# Side-chain changes in a minibinder against a DUF2267 protein

A tryptophan in a loop is the bulkiest residue of an otherwise largely helical site on the target, a DUF2267 domain-containing protein from Alphaproteobacteria. The starting binder was a helical miniprotein of 90 residues.

Target sequence: MTVPREYKHSAEDFYAFLKDAQQAAMLQTSHQTYTMVDSVLQVFRRRLTPAQVLEFAGVLPPCLRALFVENWRPEPVLPFGPRADLTREVQSVRSQHNLSPDDAITAVANALHLNVDRTAFADVLTKMPEGSAAYWAESQP

Starting binder: DDDDDDDDDEEDKEILAFILKIDKQAYKIAKEEDVGPIDEKLIKQDALAFAKSFGGNPDKVDDLLSFFDEFEDDEFLKKVREELIAIAKS

Folding the sequences together gives this model.
Amino acid sequence: MTVPREYKHSAEDFYAFLKDAQQAAMLQTSHQTYTMVDSVLQVFRRRLTPAQVLEFAGVLPPCLRALFVENWRPEPVLPFGPRADLTREVQSVRSQHNLSPDDAITAVANALHLNVDRTAFADVLTKMPEGSAAYWAESQP
Amino acid sequence: DDDDDDDDDEEDKEILAFILKIDKQAYKIAKEEDVGPIDEKLIKQDALAFAKSFGGNPDKVDDLLSFFDEFEDDEFLKKVREELIAIAKS
């Protein structure tokens, strides 16, 4: 088998990521967790230019990269604004089926840091708009 | 050679095809927005991984080849398509 290991195990890696996010957000199902992750990624993507979307996608594991740019359409860039407003935006994505908690962004950020190259992720955030590092900040002990 | 995971291979191949489909969408946007560097490395890596997973099975490679038919004027993707055809024949 000559397929790179990163791609051969990509589904297992994605499910491990979802378990990390599910535990961090205290959600009951992987489906609820998937919706939360998709919403947190979508809200971040709305703050990026097309070049920045591609730069950020490049540090994600393959399945998360695909999720990040699935259904992507370039739109006018939005400002970050206060974290409470960003959280309400996350919770408003398909609001009837979205059970994202108030700490959804932090929960996804915690899970993401467990599943990316931390050095590459920190480096790519220096290329993102002001507010991006704060968006993805891990929880404090 | 005792590494055997044949039961998981079909799911992995479907995931690779999905990832490549999404790469196609991102590539179209990158060209339309004229953003400079196109993520050619990721497209080539994903396409080669897909082709090696399905080498010798033309029914499974048709979607991959049809992806590159849409970009017949793009010299980079034309070269990638030629490499994939060679792999599928090996």
């Amino acid at each position: 088998m000559t397929v790179p290991r990163e791609y051969k195990h990509s589904a297992e890696d994605f499910y491990a990521f979802l378990k990390d996010a599910q535990q961090a957000a205290m959600l009951q199902t992987s489906h609820q967790t998937y919706t939360m992750v998709d919403s947190v990624l979508q809200v971040f993507r709305r703050r990026l230019t097309p070049a920045q979307v591609l730069e950020f996608a490049g540090v994600l594991p393959p399945c998360l990269r695909a999720l990040f740019v699935e259904n992507w359409r370039p739109e006018p860039v939005l400002p970050f604004g206060p974290r409470a407003d960003l959280t309400r935006e996350v919770q408003s994505v398909r609001s009837q089926h979205n059970l994202s908690p108030d700490d959804a962004i932090t929960a996804v950020a915690n899970a993401l840091h467990l599943n990316v190259d931390r050095t590459a992720f920190a480096d790519v955030l220096t290329k993102m708009p002001e507010g991006s590092a704060a968006y993805w900040a891990e929880s404090q002990p | 050679d005792d590494d055997d995971d044949d039961d998981d291979d079909e799911e992995d191949k479907e995931i690779l095809a999905f990832i490549l489909k999404i790469d196609k969408q991102a590539y179209k946007i990158a060209k339309e927005e004229d953003v400079g560097p196109i993520d050619e490395k990721l497209i080539k890596q994903d396409a080669l991984a897909f082709a090696k997973s399905f080498g010798g099975n033309p029914d499974k490679v048709d979607d991959l080849l049809s992806f590159f038919d849409e970009f017949e004027d793009d010299e980079f993707l034309k070269k990638v398509r030629e490499e994939l055809i060679a792999i599928a024949k090996s």

All structures and effects on binding reported here were computed, and none was measured. The starting design, which could not be placed reliably on the target, served as the first lead.

## 1. Candidate L16F, L42N

With L16F and L42N, predicted affinity rose. A defined complex emerged, with binder Phe16 against target Val3 and Tyr7, and binder Asn42 against target Arg65. The aromatic ring may have suited the tyrosine, and the polar amide the arginine, but their contributions could not be separated. This candidate became the current lead.

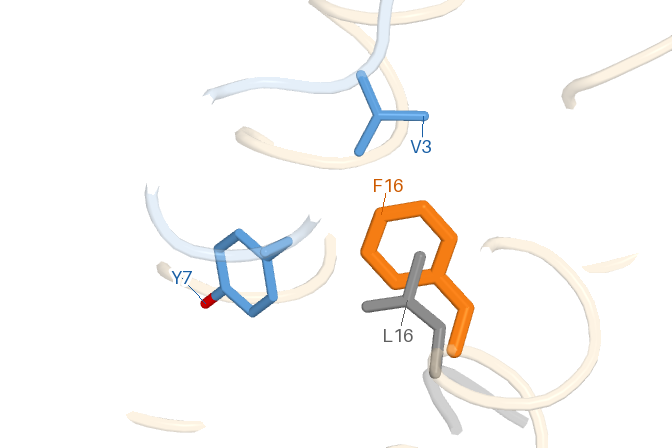
L16F near target Val3 and Tyr7, with the old side chain gray, the new one orange and target residues blue. Here and below, any dashes link polar atoms that lie close in one sampled model; the text counts only contacts that most of the models share.

## 2. Candidate I19Y, V35L

I19Y and V35L were scored as a large loss in predicted binding. Binder Ile19 had rested on target Tyr7, and binder Val35 on target Pro50 and Ala51. Both replacements were larger and may have crowded these surfaces, since no reliable complex remained. The lead was kept.

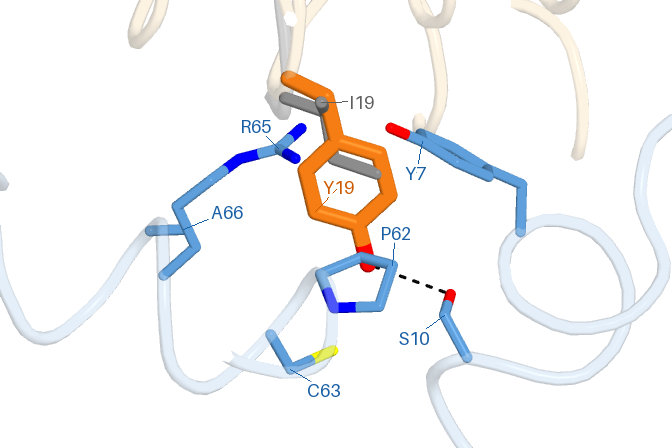
I19Y near target Tyr7, Pro62, Cys63 and Ala66.

## 3. Candidate I15V, A49P

For I15V and A49P, the computed effect on binding was a steep decrease. Binder Ile15 had grazed target Tyr7, Ser10 and Ala11, while binder Ala49 lay against that tyrosine. The candidate lacked a dependable placement, possibly because proline, having no backbone amide hydrogen, disturbed helix 2. Neither change was retained.

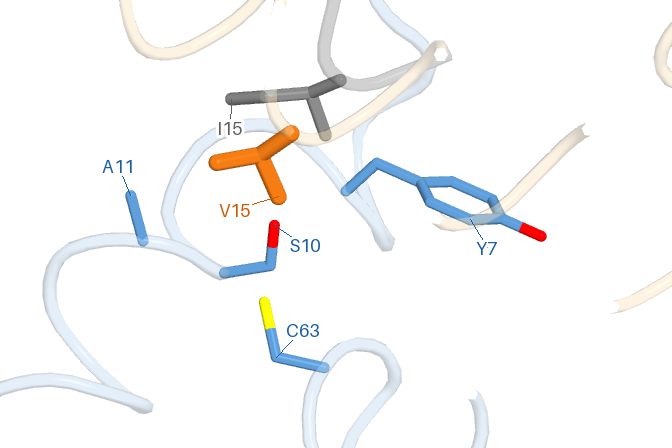
I15V near target Tyr7, Ser10, Ala11 and Cys63.

## 4. Candidate A17M, F18K, G36I, I87L

A17M, F18K, G36I and I87L were together expected to weaken binding. Of the original binder residues, only Phe18 had steady contacts, with target Ala66 and Glu70. A lysine might have paired with that glutamate, but no defined complex formed, and the cause could have lain in any of the changes. The lead stood.

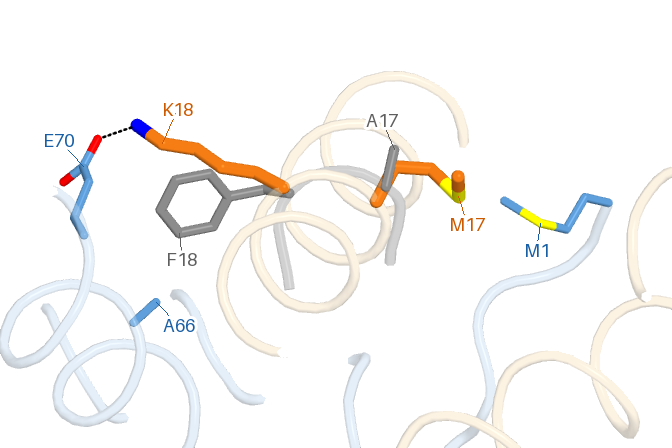
F18K and A17M near target Met1, Ala66 and Glu70.

## 5. Candidate D39A, L48V

With D39A and L48V included, the binder was predicted to outbind the current lead. Binder position 39 met target Leu54 before and after, while position 48 stayed off the interface. Removing a charge beside leucine plausibly helped, although binder Asp23 lost its salt bridge to target Arg65 and binder Val35 loosened from target Pro50. Both changes were carried forward.

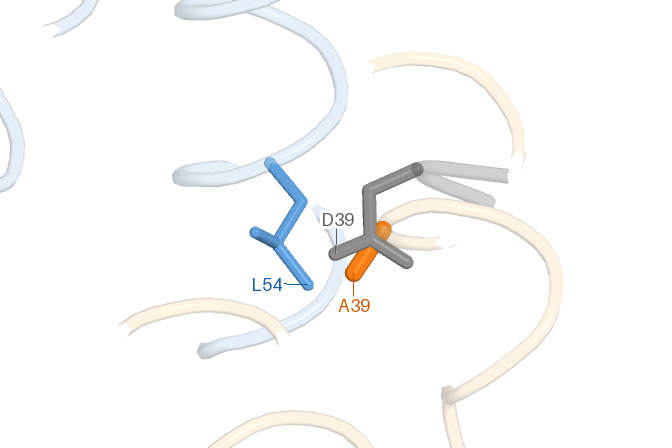
D39A beside target Leu54.

## 6. Candidate Q25A, A39S, D46P

Following Q25A, A39S and D46P, the modelled complex showed severely impaired binding. Binder Asp46 had lain against target Tyr7, hydrogen-bonded to it and formed a salt bridge with target Arg65. Proline could supply neither polar interaction, a likely reason that no convincing arrangement was found. Binder Gln25 had only brushed target Glu70, and Ala39 had met target Leu54. The candidate was dropped.

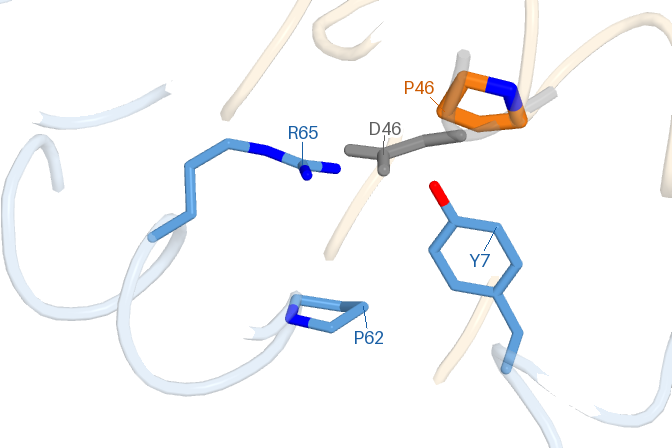
D46P near target Tyr7, Pro62 and Arg65.

## 7. Candidate F18L, E33M, V35I, A39I

With F18L, E33M, V35I and A39I, predicted affinity stayed about where it was. Binder Leu18 gave up the contact with target Glu70, while Ile35 sat more firmly on target Pro50, Ala51 and Leu54. Binder Met33 and Ile39 kept their predecessors' partners, and binder Glu11 gained a hydrogen bond to target Tyr15. Gains and losses may have cancelled, and the lead was unchanged.

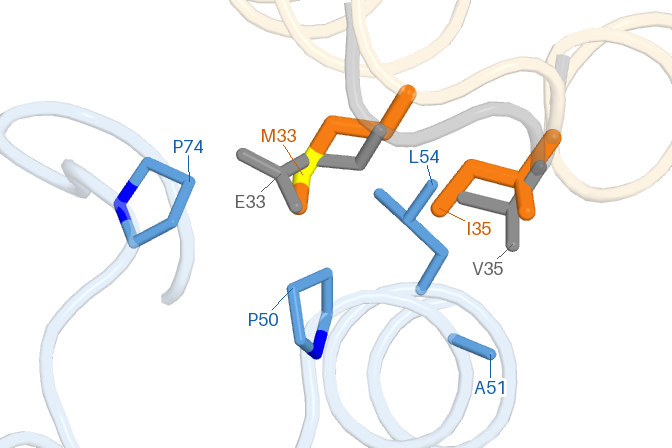
V35I and E33M near target Pro50, Ala51, Leu54 and Pro74.

## 8. Candidate F18R, A26K, D46W

F18R, A26K and D46W were scored as a heavy loss in predicted binding. Positive charges replaced binder residues that had met target Glu70 and Val69, and a bulky indole replaced the carboxylate serving target Tyr7 and Arg65. Any of these could explain why the binder could no longer be positioned reliably. None was kept.

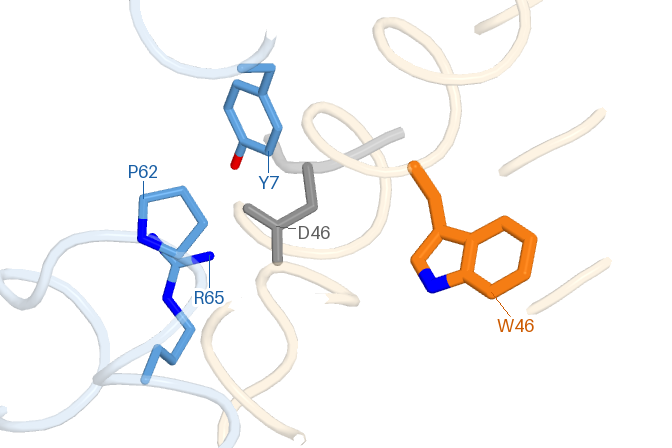
D46W, laid onto the earlier design's pose, near target Tyr7, Pro62 and Arg65.

## 9. Candidate I15M, D23E, D59E, L84V

For I15M, D23E, D59E and L84V, the computed effect on binding was an increase. Binder Met15 reached target Cys63, whereas isoleucine had met target Ala11. Binder Glu23 formed a salt bridge with target Arg65, which aspartate had only skimmed. Greater reach probably helped, as binder positions 59 and 84 made no steady contact. Binder Ile19 also gained target Cys63 and Ala66, and binder Ala26 gained target Trp72. This became the current lead.

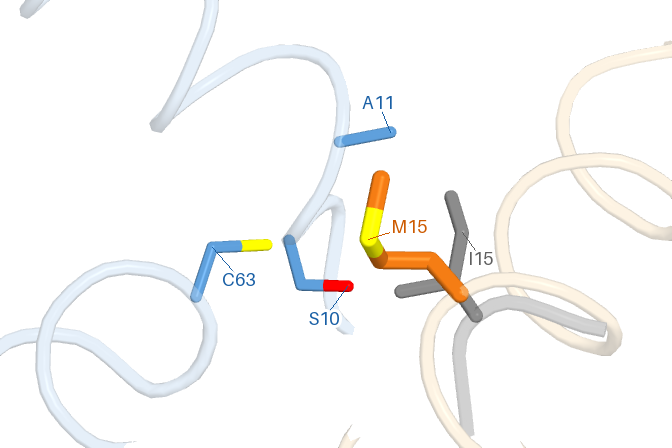
I15M near target Ser10, Ala11 and Cys63.

## 10. Candidate D6A, E11P, V35I, N42M

There was reason to expect weaker binding from D6A, E11P, V35I and N42M. Binder Pro11 lost the glutamate's hydrogen bond to target Tyr15, and binder Met42 lost the asparagine's bond to the target Leu54 backbone. The binder shifted, and although its Ile35 reached that leucine, its Ala39 left it. The missing hydrogen bonds offered a plausible explanation, and the lead was retained.

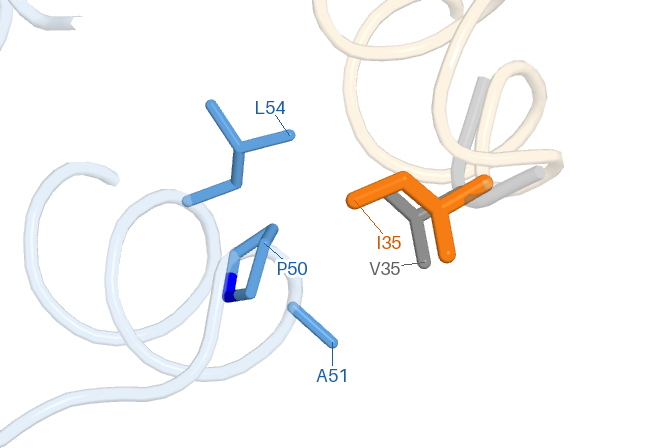
V35I near target Pro50, Ala51 and Leu54.

## 11. Candidate D12P, I29V, A49G

Carrying D12P, I29V and A49G, the binder was predicted to outperform the current lead. Binder Pro12 gave up contacts with target Lys8 and Ala11, Val29 stayed on target Trp72 and Pro74, and Gly49 lightly touched target Tyr7. As the binder repositioned, its Met15 gained target Ala11, while its Ala26 and Gln45 loosened from target Trp72 and Arg65, respectively. These contacts did not readily explain the gain. All three changes were adopted.

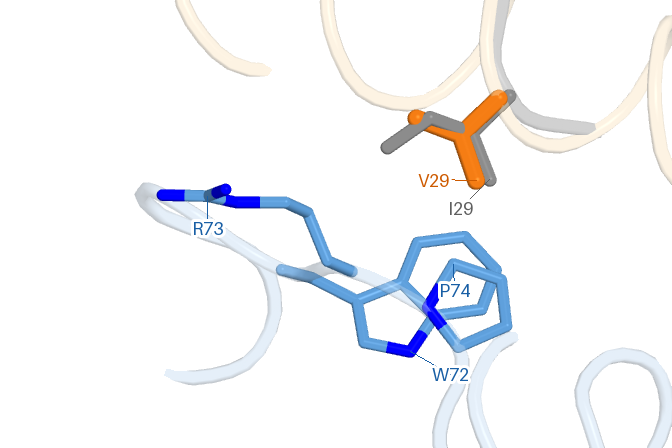
I29V near target Trp72, Arg73 and Pro74.

## 12. Candidate Q25E, Q45D

Following Q25E and Q45D, modelled binding was essentially unchanged. Binder position 25 remained clear of the target. Binder Asp45 traded glancing contacts with target Tyr7, Gly58 and Arg65 for a backbone hydrogen bond to the tyrosine, and binder Phe50 gained target Ser10. These additions brought no evident benefit, so the lead stayed.

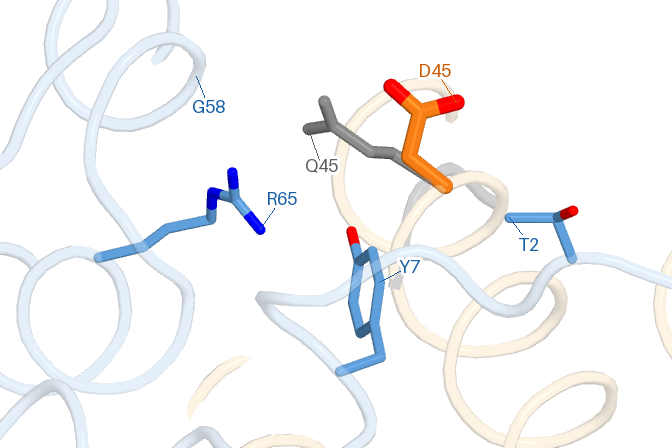
Q45D near target Tyr7, Gly58 and Arg65.

## 13. Candidate Q45I, D46P

With Q45I and D46P, predicted affinity fell sharply. Neither new residue held a steady contact, so the bonds from binder Asp46 to target Tyr7 and Arg65 vanished. The binder moved, and its Asn42 lost the hydrogen bond to the target Leu54 backbone. New contacts, including binder Phe16 on target Tyr7, apparently could not replace this polar network. The candidate was set aside.

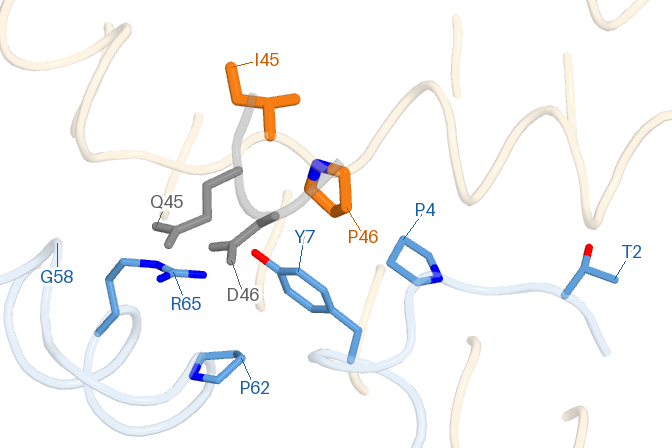
D46P and Q45I near target Tyr7, Gly58, Pro62 and Arg65.

## 14. Candidate D8E, A30L

D8E and A30L were scored as a major loss in predicted binding, and no dependable complex was obtained. Binder Asp8 had made no steady contact, whereas binder Ala30 had just reached target Leu54 and Trp72. That space may have been too tight for leucine. The lead was kept.

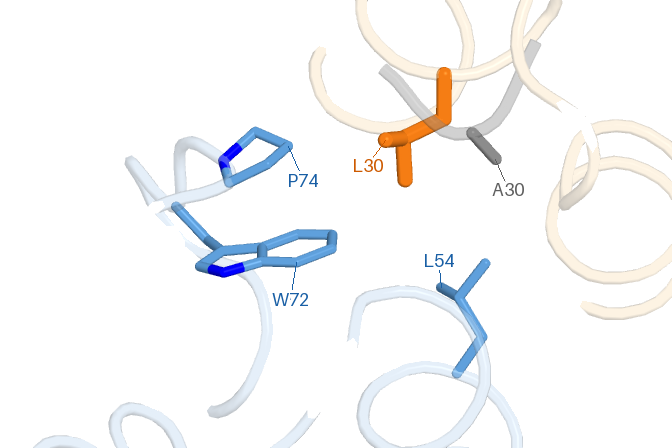
A30L near target Leu54, Trp72 and Pro74.

## 15. Candidate P12M, E23K, A30S, Q45I

For P12M, E23K, A30S and Q45I, the computed effect was a large decrease in binding, with no settled placement. Binder Glu23 and Gln45 had both lightly contacted target Arg65, which could have repelled the new lysine. Serine also added polarity near target Leu54 and Trp72. No single cause was isolated, and no change was retained.

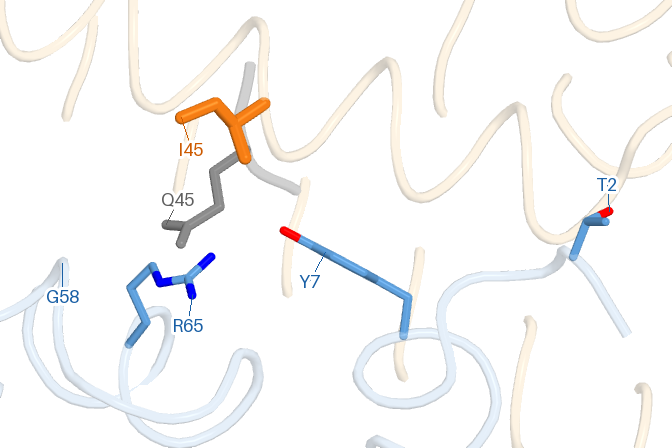
Q45I near target Tyr7, Gly58 and Arg65.

## 16. Candidate K41H, N42Q, Q45N, S53D

K41H, N42Q, Q45N and S53D were expected to make binding much weaker. Binder Asp53 gained hydrogen bonds to the backbone of target Tyr7 and Lys8 but approached target Glu6, suggesting charge repulsion. Binder Gln42 kept the bond to the target Leu54 backbone but left target Arg65. The binder shifted, and a renewed salt bridge from its Glu23 to that arginine did not compensate. The lead stood.

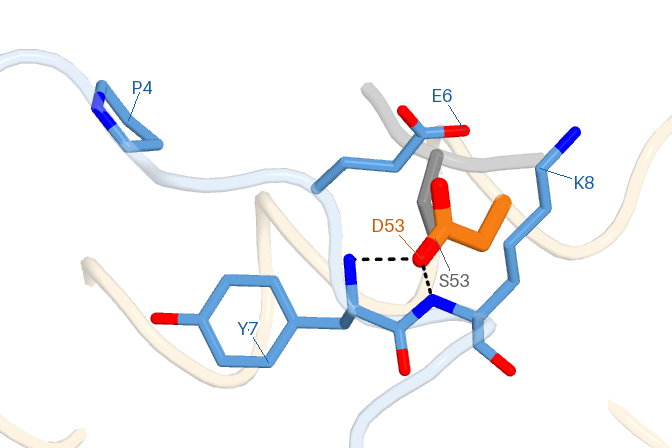
S53D near target Pro4, Glu6, Tyr7 and Lys8.

## What the predictions favored

Candidate 11 was the best overall, with a confidently modelled interface and far stronger predicted binding than the start. It carried D12P, I15M, L16F, D23E, I29V, D39A, L42N, L48V, A49G, D59E and L84V.

Final binder: DDDDDDDDDEEPKEMFAFILKIEKQAYKVAKEEDVGPIAEKNIKQDAVGFAKSFGGNPEKVDDLLSFFDEFEDDEFLKKVREEVIAIAKS

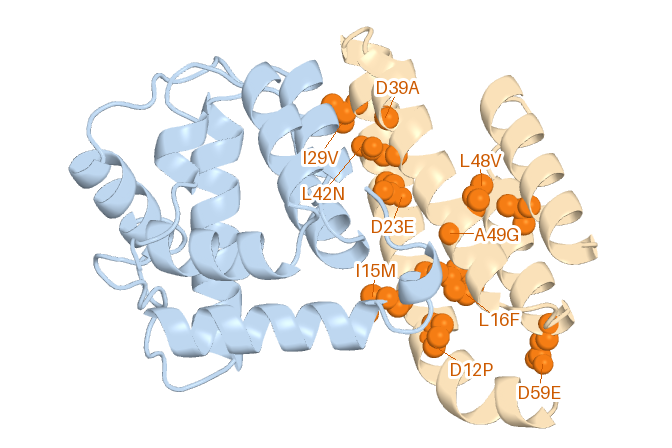
The final complex, with the target pale blue, the binder pale orange and side chains differing from the start as orange spheres.

The predictions favored a polar center on binder helix 2, with Asp46 bonding to target Tyr7 and Arg65, and Asn42 to the target Leu54 backbone. Binder Phe50 and the small, neutral Ser53 also lay against the tyrosine.

Around this center, they favored mostly aliphatic side chains. Binder Met15, Ile19, Ile22 and Ala26 covered target Ala11 and the stretch from Pro62 to Glu70. Binder Val29 and Glu33 met target Pro74, with the valine also on Trp72, while binder Val35, Ile38 and Ala39 surrounded target Leu54.

Because changes were always grouped, the cautions remained inferences. The predictions disfavored replacing binder Asp46, proline at binder positions 46 or 49, extra bulk at 19 or 30, and like charges facing target Arg65 or Glu6.